# Changing a nanobody against a Pectobacterium plasmid stabilization protein

Target, a plasmid stabilization system protein from Pectobacterium: MNSCKKSETGREQPPDKIKLTPLAQHDLEAIYLYGLLHFNQERAEAYLETIEHAFTAIRHNKIGIERKELGPGLYSFPVARHTLFFLYETDSVIVVRILHHSQDIVRHLKWL

Starting nanobody, numbered sequentially along its chain: EVQLVESGGGLVQAGGSLRLSCVASGIDVGSARLAWYRQPPGNERDWVATISTVGLYYADSVKGRFTVSRDNAKNTLYLQMNSLEPEDTATYYCWDVLHIIWGQGTLVTVSS

Predicted structure:
């Protein structure tokens, strides 16, 4: 089996950090508030932990579905009832939005 | 804080060239993910080009005519626009994805 020795970015970079845009930060806050209002603090916190675990996964692996139709270099990755939308950079991953499956993706990402 | 200031717009005849500048403060242009957008009169903003640490991206309508580049010493992003057409008339904006920050825009008018 021929090994793929020349990945574009994965060999030279240590995964550095997950960076959240202000919109992604507000998305997380809205998700947490929803959990508090409709369930309880324990469930809202557990749901956030599920999302944060996905941040770790995308930081350490180049995963998800590339969404060229939504923006250059944009990826998506489903987690529970939401989808992460994010960009890979050499030393970081930028999470742009965290949208519920029912939301209009195009409308919420049109500026991307 | 992060600020982006565009300049270099003006009136130019069709077939001409113009270079736009976007001077950044509060971020390092060399490691940022930055884009140019444009808003034609009476229309929505359209994506033009993106420069990132992992790639360069251009809208089909500008490929081969426009070139994005950066000068890290001046912390400045450039858009070189060649073979301008009247349809390129718009206010051009520089945009930083991580902070969701727009510049004030610079007007480009292409006359026939």
């Amino acid at each position: 089996m021929n090994s793929c020795k020349k990945s574009e970015t994965g060999r030279e970079q240590p995964p550095d950090k997950i960076k959240l845009t202000p919109l992604a930060q507000h998305d997380l806050e809205a998700i947490y508030l929803y959990g508090l209002l409709h369930f309880n603090q324990e469930r809202a916190e557990a749901y956030l932990e599920t999302i944060e675990h996905a941040f770790t996964a995308i930081r350490h692996n180049k995963i998800g579905i590339e969404r060229k139709e939504l923006g250059p270099g944009l990826y998506s990755f489903p987690v529970a009832r939401h989808t992460l939308f994010f960009l890979y950079e050499t030393d970081s991953v930028i999470v742009v939005r965290i949208l519920h499956h029912s939301q209009d993706i195009v409308r919420h990402l049109k500026w991307l | 804080e992060v600020q982006l200031v565009e300049s270099g717009g003006g009136l130019v005849q069709a077939g001409g060239s113009l270079r736009l500048s976007c001077v950044a403060s509060g971020i390092d242009v060399g490691s940022a993910r930055l884009a140019w957008y444009r808003q034609p009169p009476g229309n929505e903003r359209d994506w033009v080009a993106t420069i990132s640490t992992v790639g360069l991206y251009y809208a089909d309508s500008v490929k081969g005519r426009f070139t994005v580049s950066r000068d890290n010493a001046k912390n400045t992003l450039y858009l070189q626009m060649n073979s301008l057409e009247p349809e390129d008339t718009a206010t051009y904006y520089c945009w930083d994805v991580l902070h969701i920050i727009w510049g004030q825009g610079t007007l480009v008018t292409v006359s026939s």

All structures here are modelled, and all binding effects are predicted from them rather than measured.

## L to H at position 98

The starting design is the current lead, and each mutant is built on the lead and compared with it. Binder L98, in CDR3, rests against target strand residues K19 and I94. What verdict describes the binding consequence of histidine here?

Result: Decline, predicted to be large. The mutant finds no reliable pose and is discarded. A rigid, polar ring may fit poorly between these two side chains.

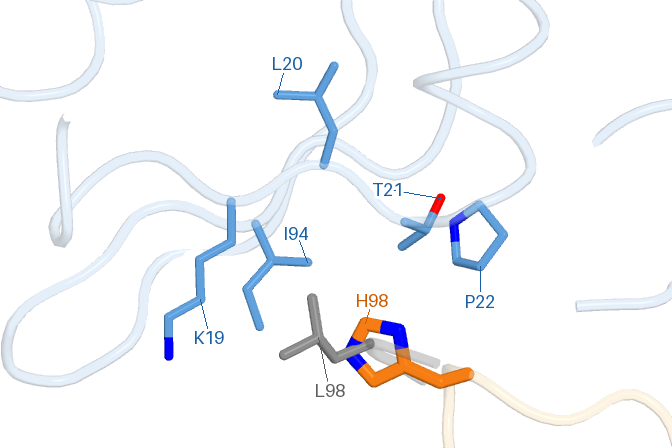
L to H at position 98 near target K19, T21 and I94, with the old side chain gray, the new one orange and target residues blue. These views use one predicted model apiece and draw its polar contacts as dashes; a bond that most other predictions lack is treated as absent in the text.

## L to V at position 98

Valine is a shorter hydrophobic replacement for the leucine touching target K19 and I94. True or false: it strengthens binding?

Result: False; predicted binding gets weaker. V98 keeps target I94 but loses K19, probably for lack of reach. Binder R33 and W95 gain hydrogen bonds to the target's C-terminal backbone, but R33 loses its salt bridge to target E89, and binder V97 leaves target L87.

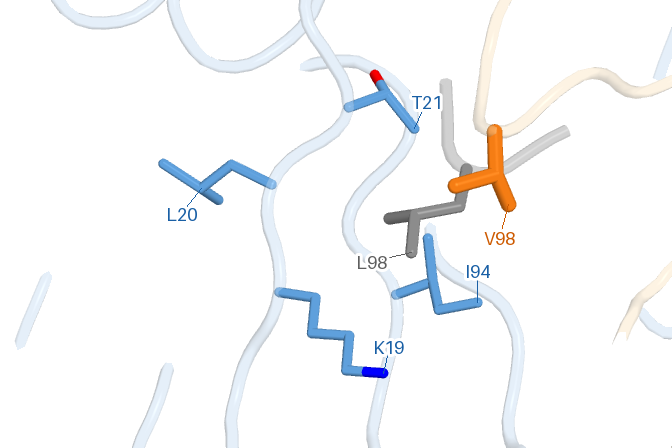
L to V at position 98 near target K19 and I94.

## R to Y at position 33, V to R at position 54, L to Q at position 98

Binder R33, in CDR1, hydrogen-bonds to the target P72 backbone, touches L87 and forms a salt bridge with E89. Binder V54, in CDR2, also touches target E89, while L98 meets K19 and I94. If the current lead acquires all three changes, which way does binding move?

Result: Sharply downward, most likely. No dependable complex emerges. Three contact points change together, so none can be singled out.

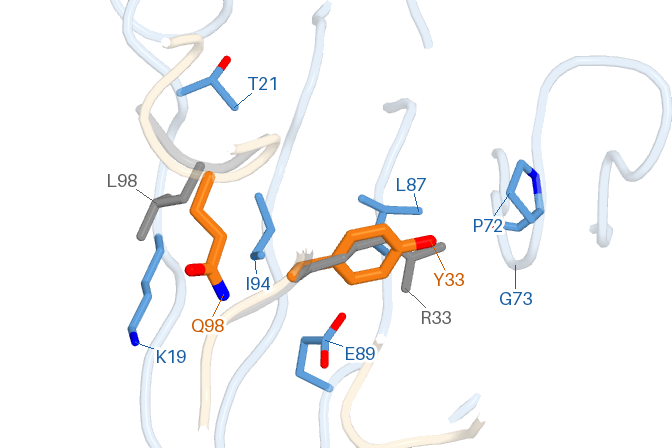
R to Y at position 33 and L to Q at position 98, overlaid on the lead's pose near target K19, P72, E89 and I94.

## T to Y at position 53, L to S at position 98, I to N at position 100

Binder T53, in CDR2, hydrogen-bonds to target E89 and T90 through both backbone and side chain. In CDR3, L98 touches target K19 and I94, and I100 lies against T21, P22, L23 and W111. Would you expect these changes to help engagement?

Result: No, they are predicted to hinder it badly. The binder's placement becomes uncertain. Tyrosine probably cannot reproduce threonine's short-range bonds, and CDR3 gives up nonpolar surface, but these effects cannot be separated.

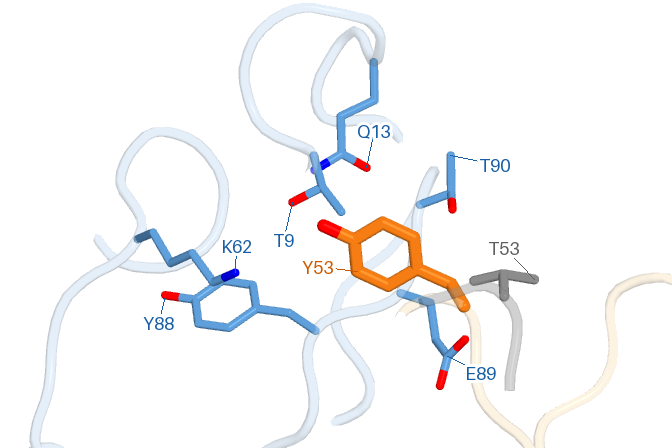
T to Y at position 53, overlaid on the lead's pose near target Y88, E89 and T90.

## R to Y at position 33, T to D at position 50, S to Y at position 52

Binder R33 engages target P72, L87 and E89. In CDR2, T50 only grazes target P72, and S52 grazes E89. Is this a gain-of-affinity combination?

Result: No, predicted affinity falls steeply, with no trustworthy pose. Removing a positive charge and adding a negative one may be unfavorable near target E89, though the two new rings could also crowd the site.

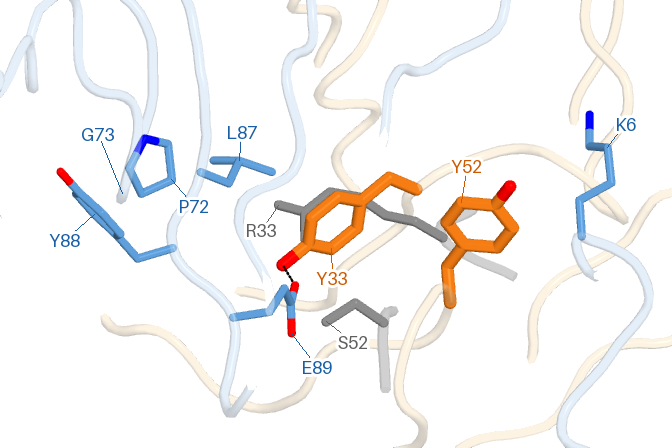
R to Y at position 33 and S to Y at position 52 near target P72, L87 and E89.

## R to Q at position 33

Here the binder arginine that contacts target P72, L87 and E89 changes alone. Could glutamine cost the binder some grip?

Result: Yes, the predicted grip loosens greatly, and the mutant has no convincing placement. Glutamine can donate hydrogen bonds but is shorter and neutral, which suggests that arginine's reach, charge or both matter.

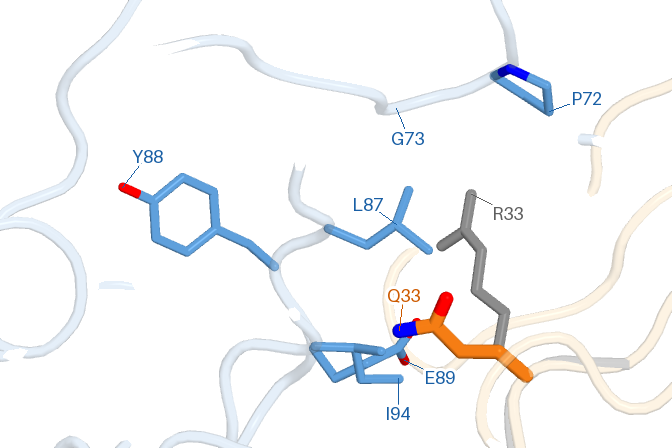
R to Q at position 33, overlaid on the lead's pose near target P72, L87 and E89.

## L to I at position 98

Isoleucine is an isomer of the binder leucine touching target K19 and I94. What happens to binding?

Result: Decline, and the predicted loss is large. I98 retains only target I94. Binder R33, V97 and I100 also lose close contact with target E89, L87 and T21, respectively. Like valine, isoleucine branches next to the backbone, a shape that seems unsuited to reaching K19.

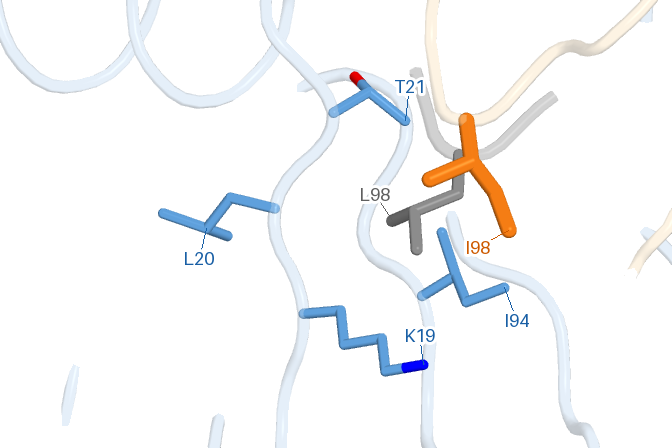
L to I at position 98 near target K19, T21 and I94.

## S to R at position 52

Binder S52 makes only glancing contact with target E89. True or false: arginine here strengthens binding?

Result: False; predicted binding is far weaker, and no reliable pose appears. A nearby acid does not guarantee a salt bridge. There may be too little room for a long side chain.

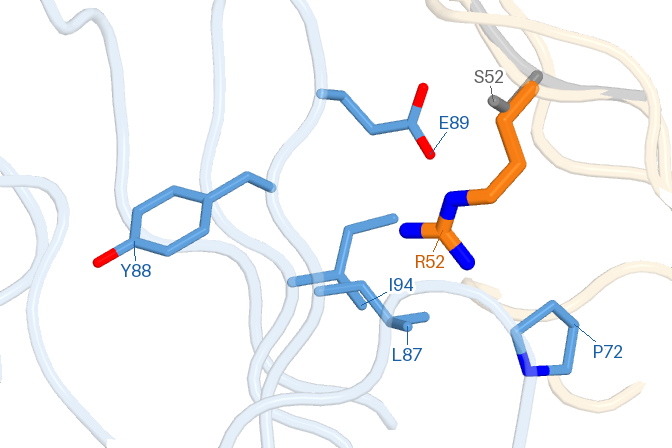
S to R at position 52, overlaid on the lead's pose near target L87 and E89.

## W to M at position 95

Binder W95, at the base of CDR3, lies against the target's last two residues, W111 and L112. With methionine here, which way would binding move?

Result: Downward, according to the prediction. M95 merely brushes target W111, suggesting that the broad tryptophan ring supports this tail better. Binder T50 gains contact with target P72, but R33, V97 and L98 lose close contact with target E89, L87 and K19, respectively.

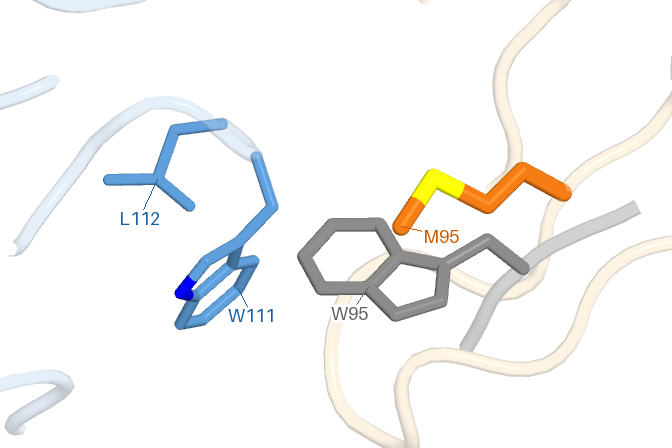
W to M at position 95 near target W111 and L112.

## R to K at position 33, W to F at position 95, H to F at position 99

Binder R33 engages target P72, L87 and E89, and W95 supports W111 and L112. Binder H99, in CDR3, skims target P22. Would you expect these changes to help?

Result: No, they should hinder engagement severely, and the modelled complex is unreliable. Keeping a positive charge at 33 and rings at 95 and 99 is not enough, although the responsible change is unknown.

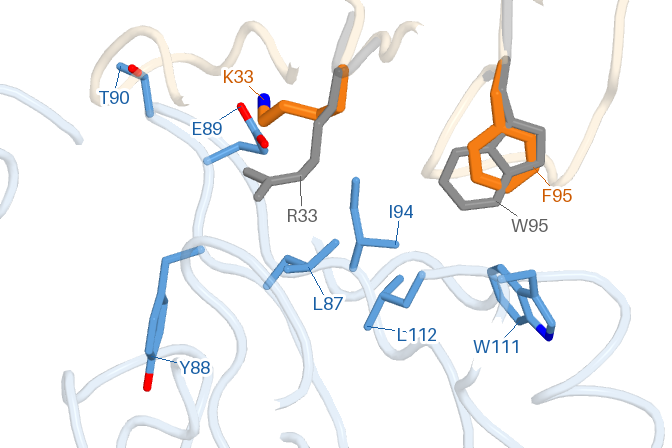
R to K at position 33 and W to F at position 95, overlaid on the lead's pose near target E89, W111 and L112.

## T to S at position 53, L to T at position 56, V to L at position 97

Binder T53 hydrogen-bonds to target E89 and T90, L56 in CDR2 has no steady contact, and V97 in CDR3 touches target L87. Does this combination gain affinity?

Result: No, predicted affinity drops heavily, without a settled pose. Serine keeps a hydroxyl but loses a methyl, and leucine needs more room than valine. Either might matter, as might position 56.

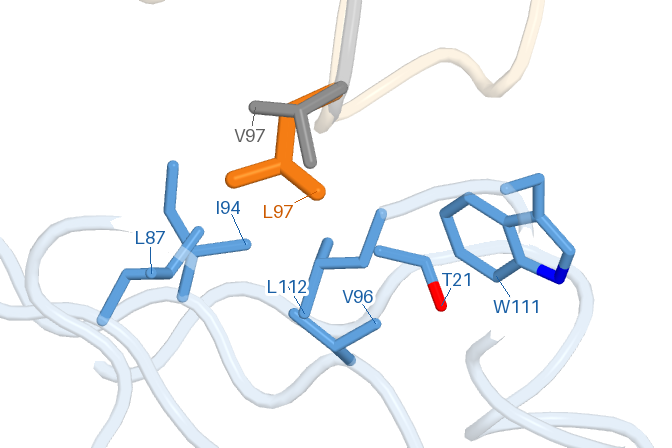
V to L at position 97, overlaid on the lead's pose near target L87, V96 and L112.

## H to Y at position 99

Binder H99 has only a light contact with target P22, at the start of a helix. Could tyrosine cost the binder some grip?

Result: Yes, the predicted grip is much looser. Y99 finds no steady partner and the binder shifts. Its neighbors V97, L98 and I100 lose target L87, I94 and T21, respectively, so the larger ring may disturb how CDR3 sits.

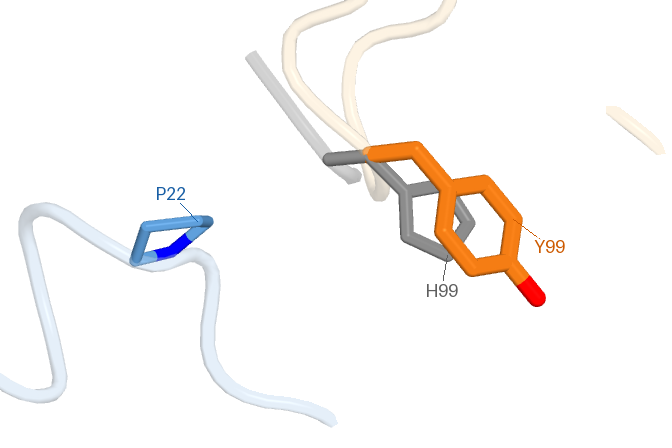
H to Y at position 99 near target P22.

## S to Y at position 52

This time the binder serine grazing target E89 becomes tyrosine with no accompanying change. Which word sums up the effect on binding?

Result: Decline, by a wide predicted margin. No credible pose is found. Arginine and tyrosine differ chemically but are both large, which points to limited space.

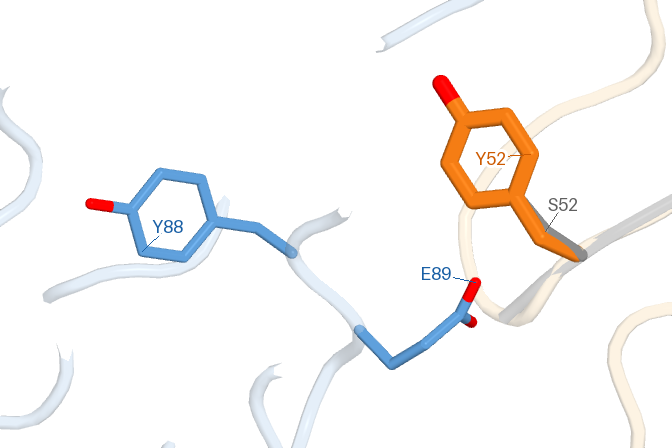
S to Y at position 52, overlaid on the lead's pose near target Y88 and E89.

## T to I at position 50

Binder T50 sits at the edge of contact with target loop residue P72. True or false: isoleucine strengthens binding?

Result: False; predicted binding weakens greatly, and the placement is uncertain. Threonine's size or hydroxyl may matter, but its faint contact does not explain the loss.

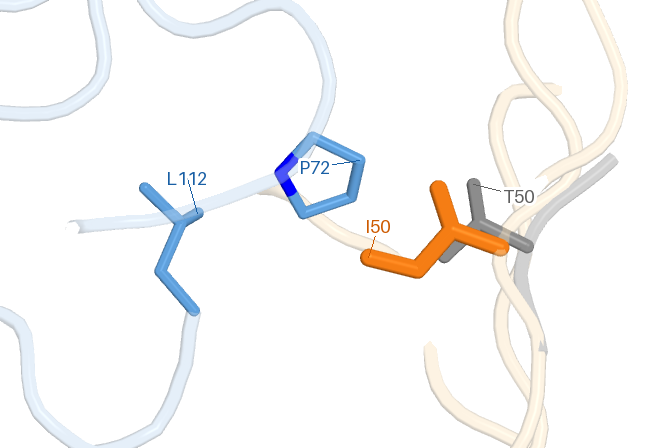
T to I at position 50, overlaid on the lead's pose near target P72 and L112.

## V to F at position 54

Binder V54 leans on target E89, next to the hydrogen bonds made by binder T53. Where would phenylalanine take binding?

Result: Far downward, most likely. The mutant lacks a dependable pose. A bulky ring may keep CDR2 from approaching the target closely enough to form those bonds.

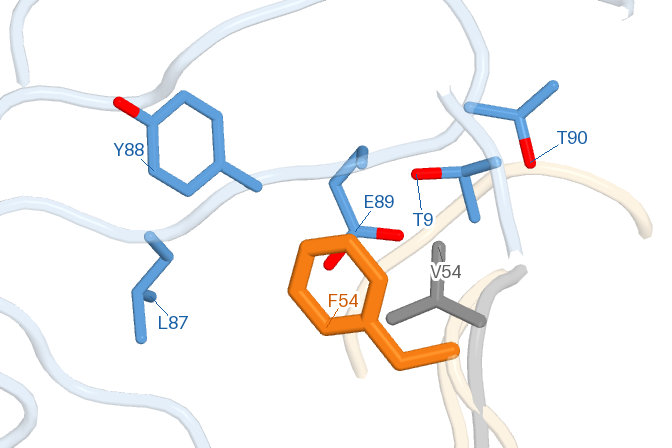
V to F at position 54, overlaid on the lead's pose near target E89 and T90.

## L to E at position 98

The current lead is still the starting design, with L98 against target K19 and I94. Would you expect glutamate to help engagement?

Result: Yes, it is predicted to help, and this mutant becomes the current lead. E98 gives up target I94 but lies along K19 and forms a salt bridge with it. Like leucine, glutamate is unbranched next to the backbone, which may let it reach the lysine, and the charge pairing probably outweighs the lost nonpolar contact.

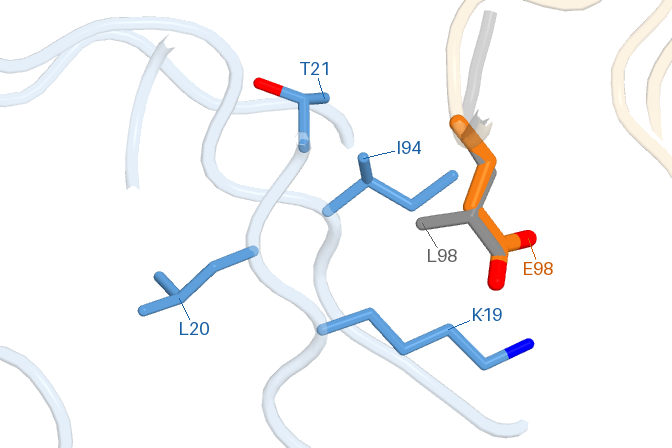
L to E at position 98 near target K19 and I94.

## G to S at position 30, V to I at position 54, I to E at position 100

In the current lead, which carries E98, G30 in CDR1 has no steady target contact. Binder V54 touches target E89, and I100 touches T21, P22 and L23. Is this a gain-of-affinity combination?

Result: No, predicted affinity is much lower, with no reliable pose, so the E98 lead stays. Extra bulk at 54 or repulsion between binder E98 and E100 could contribute, but neither is isolated.

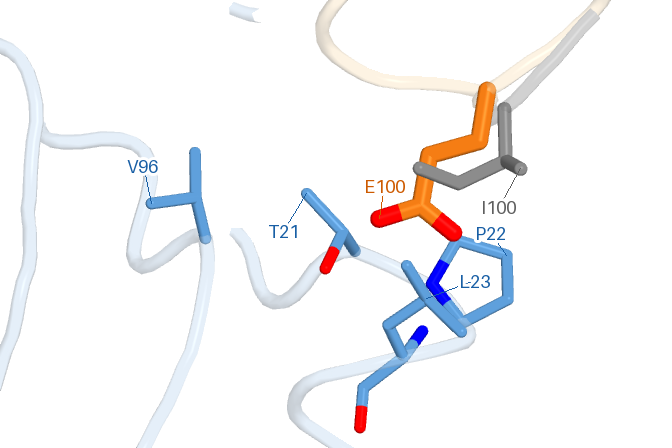
I to E at position 100, overlaid on the lead's pose near target T21, P22 and L23.

## G to S at position 30, E to L at position 98, I to E at position 100

Binder G30 has no steady partner, E98 pairs with target K19, and I100 rests on target T21, P22 and L23. Could these changes cost the binder some grip?

Result: No, the predicted grip tightens, and this mutant becomes the current lead. E100 keeps all three contacts and adds hydrogen bonds to target T21 and the L23 backbone. A carboxylate suits the start of a helix, where backbone NH groups lack partners.

Binder L98 again touches target K19 and I94, while S30 makes no steady contact. Binder Y57 gains target G73, and binder E44 loses a salt bridge to target K110. E100 is the likeliest contributor, though it is not tested alone. The previous mutant also carries S30 and E100, so its poor showing points to I54, E98 or both in that setting.

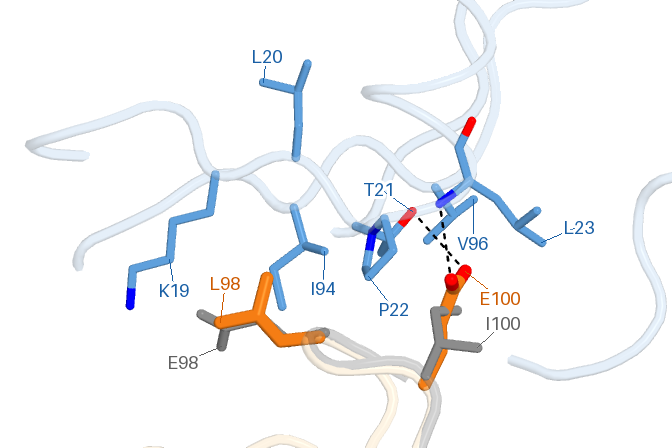
I to E at position 100 and E to L at position 98 near target K19, T21, L23 and I94.

## A to G at position 35, T to V at position 50, Y to F at position 57

Binder A35, in CDR1, brushes target L112, and T50 brushes P72 and L112. Binder Y57, in CDR2, covers target P72 and G73. What verdict describes the effect on binding?

Result: Decline, predicted to be large, so the lead is unchanged. The binder shifts, and none of the new residues holds a steady contact. Binder Y37 loses target W111, and V97 loses L112. Removing two hydroxyls and a methyl may unsettle this face, but their separate roles are unknown.

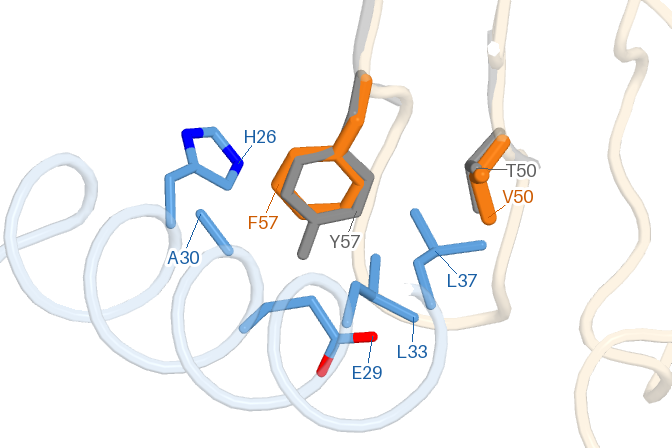
Y to F at position 57 and T to V at position 50, with the earlier binder overlaid on the new pose near target H26, E29 and L33.

## What this target wants from a binder

The best design differs from the start by G to S at position 30 and I to E at position 100. It is predicted to bind far better, with a confidently modelled interface.

Final sequence: EVQLVESGGGLVQAGGSLRLSCVASGIDVSSARLAWYRQPPGNERDWVATISTVGLYYADSVKGRFTVSRDNAKNTLYLQMNSLEPEDTATYYCWDVLHEIWGQGTLVTVSS

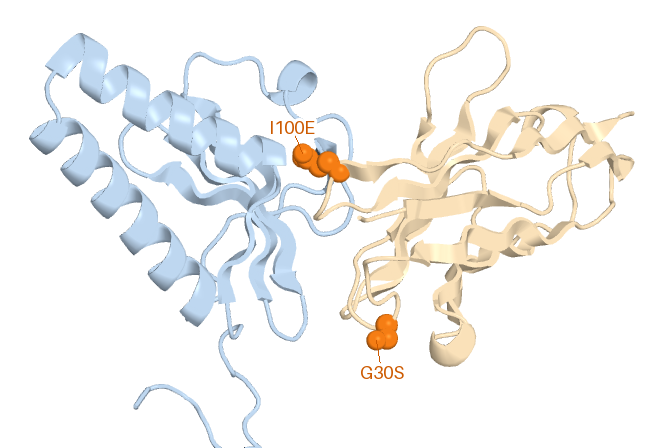
The final complex, with the target pale blue, the binder pale orange and side chains that differ from the start as orange spheres.

In CDR3, the predictions favor glutamate at 100, hydrogen-bonding at the target's T21 to L23 helix entrance, together with leucine at 98 against K19 and I94. Glutamate at 98 is favorable alongside I100, but the only mutant with both acids fares poorly. Histidine, valine and isoleucine are disfavored at 98.

The predictions also favor arginine at 33, which in the final design bonds to the target P72 and L112 backbones and touches L87, without the original E89 salt bridge. Binder T53 supplies hydrogen bonds to target E89 and T90, with compact V54 beside it. Aromatic binder residues W47 and Y57 cover target P72. Binder Y37, R45, W95 and W102 surround target W111, while V97 touches L112. Of these, W95 is tested alone, and its broad ring is preferred to methionine.

The predictions argue against enlarging binder positions 50, 52, 54 and 99: on this target, a light contact does not appear to mean spare room.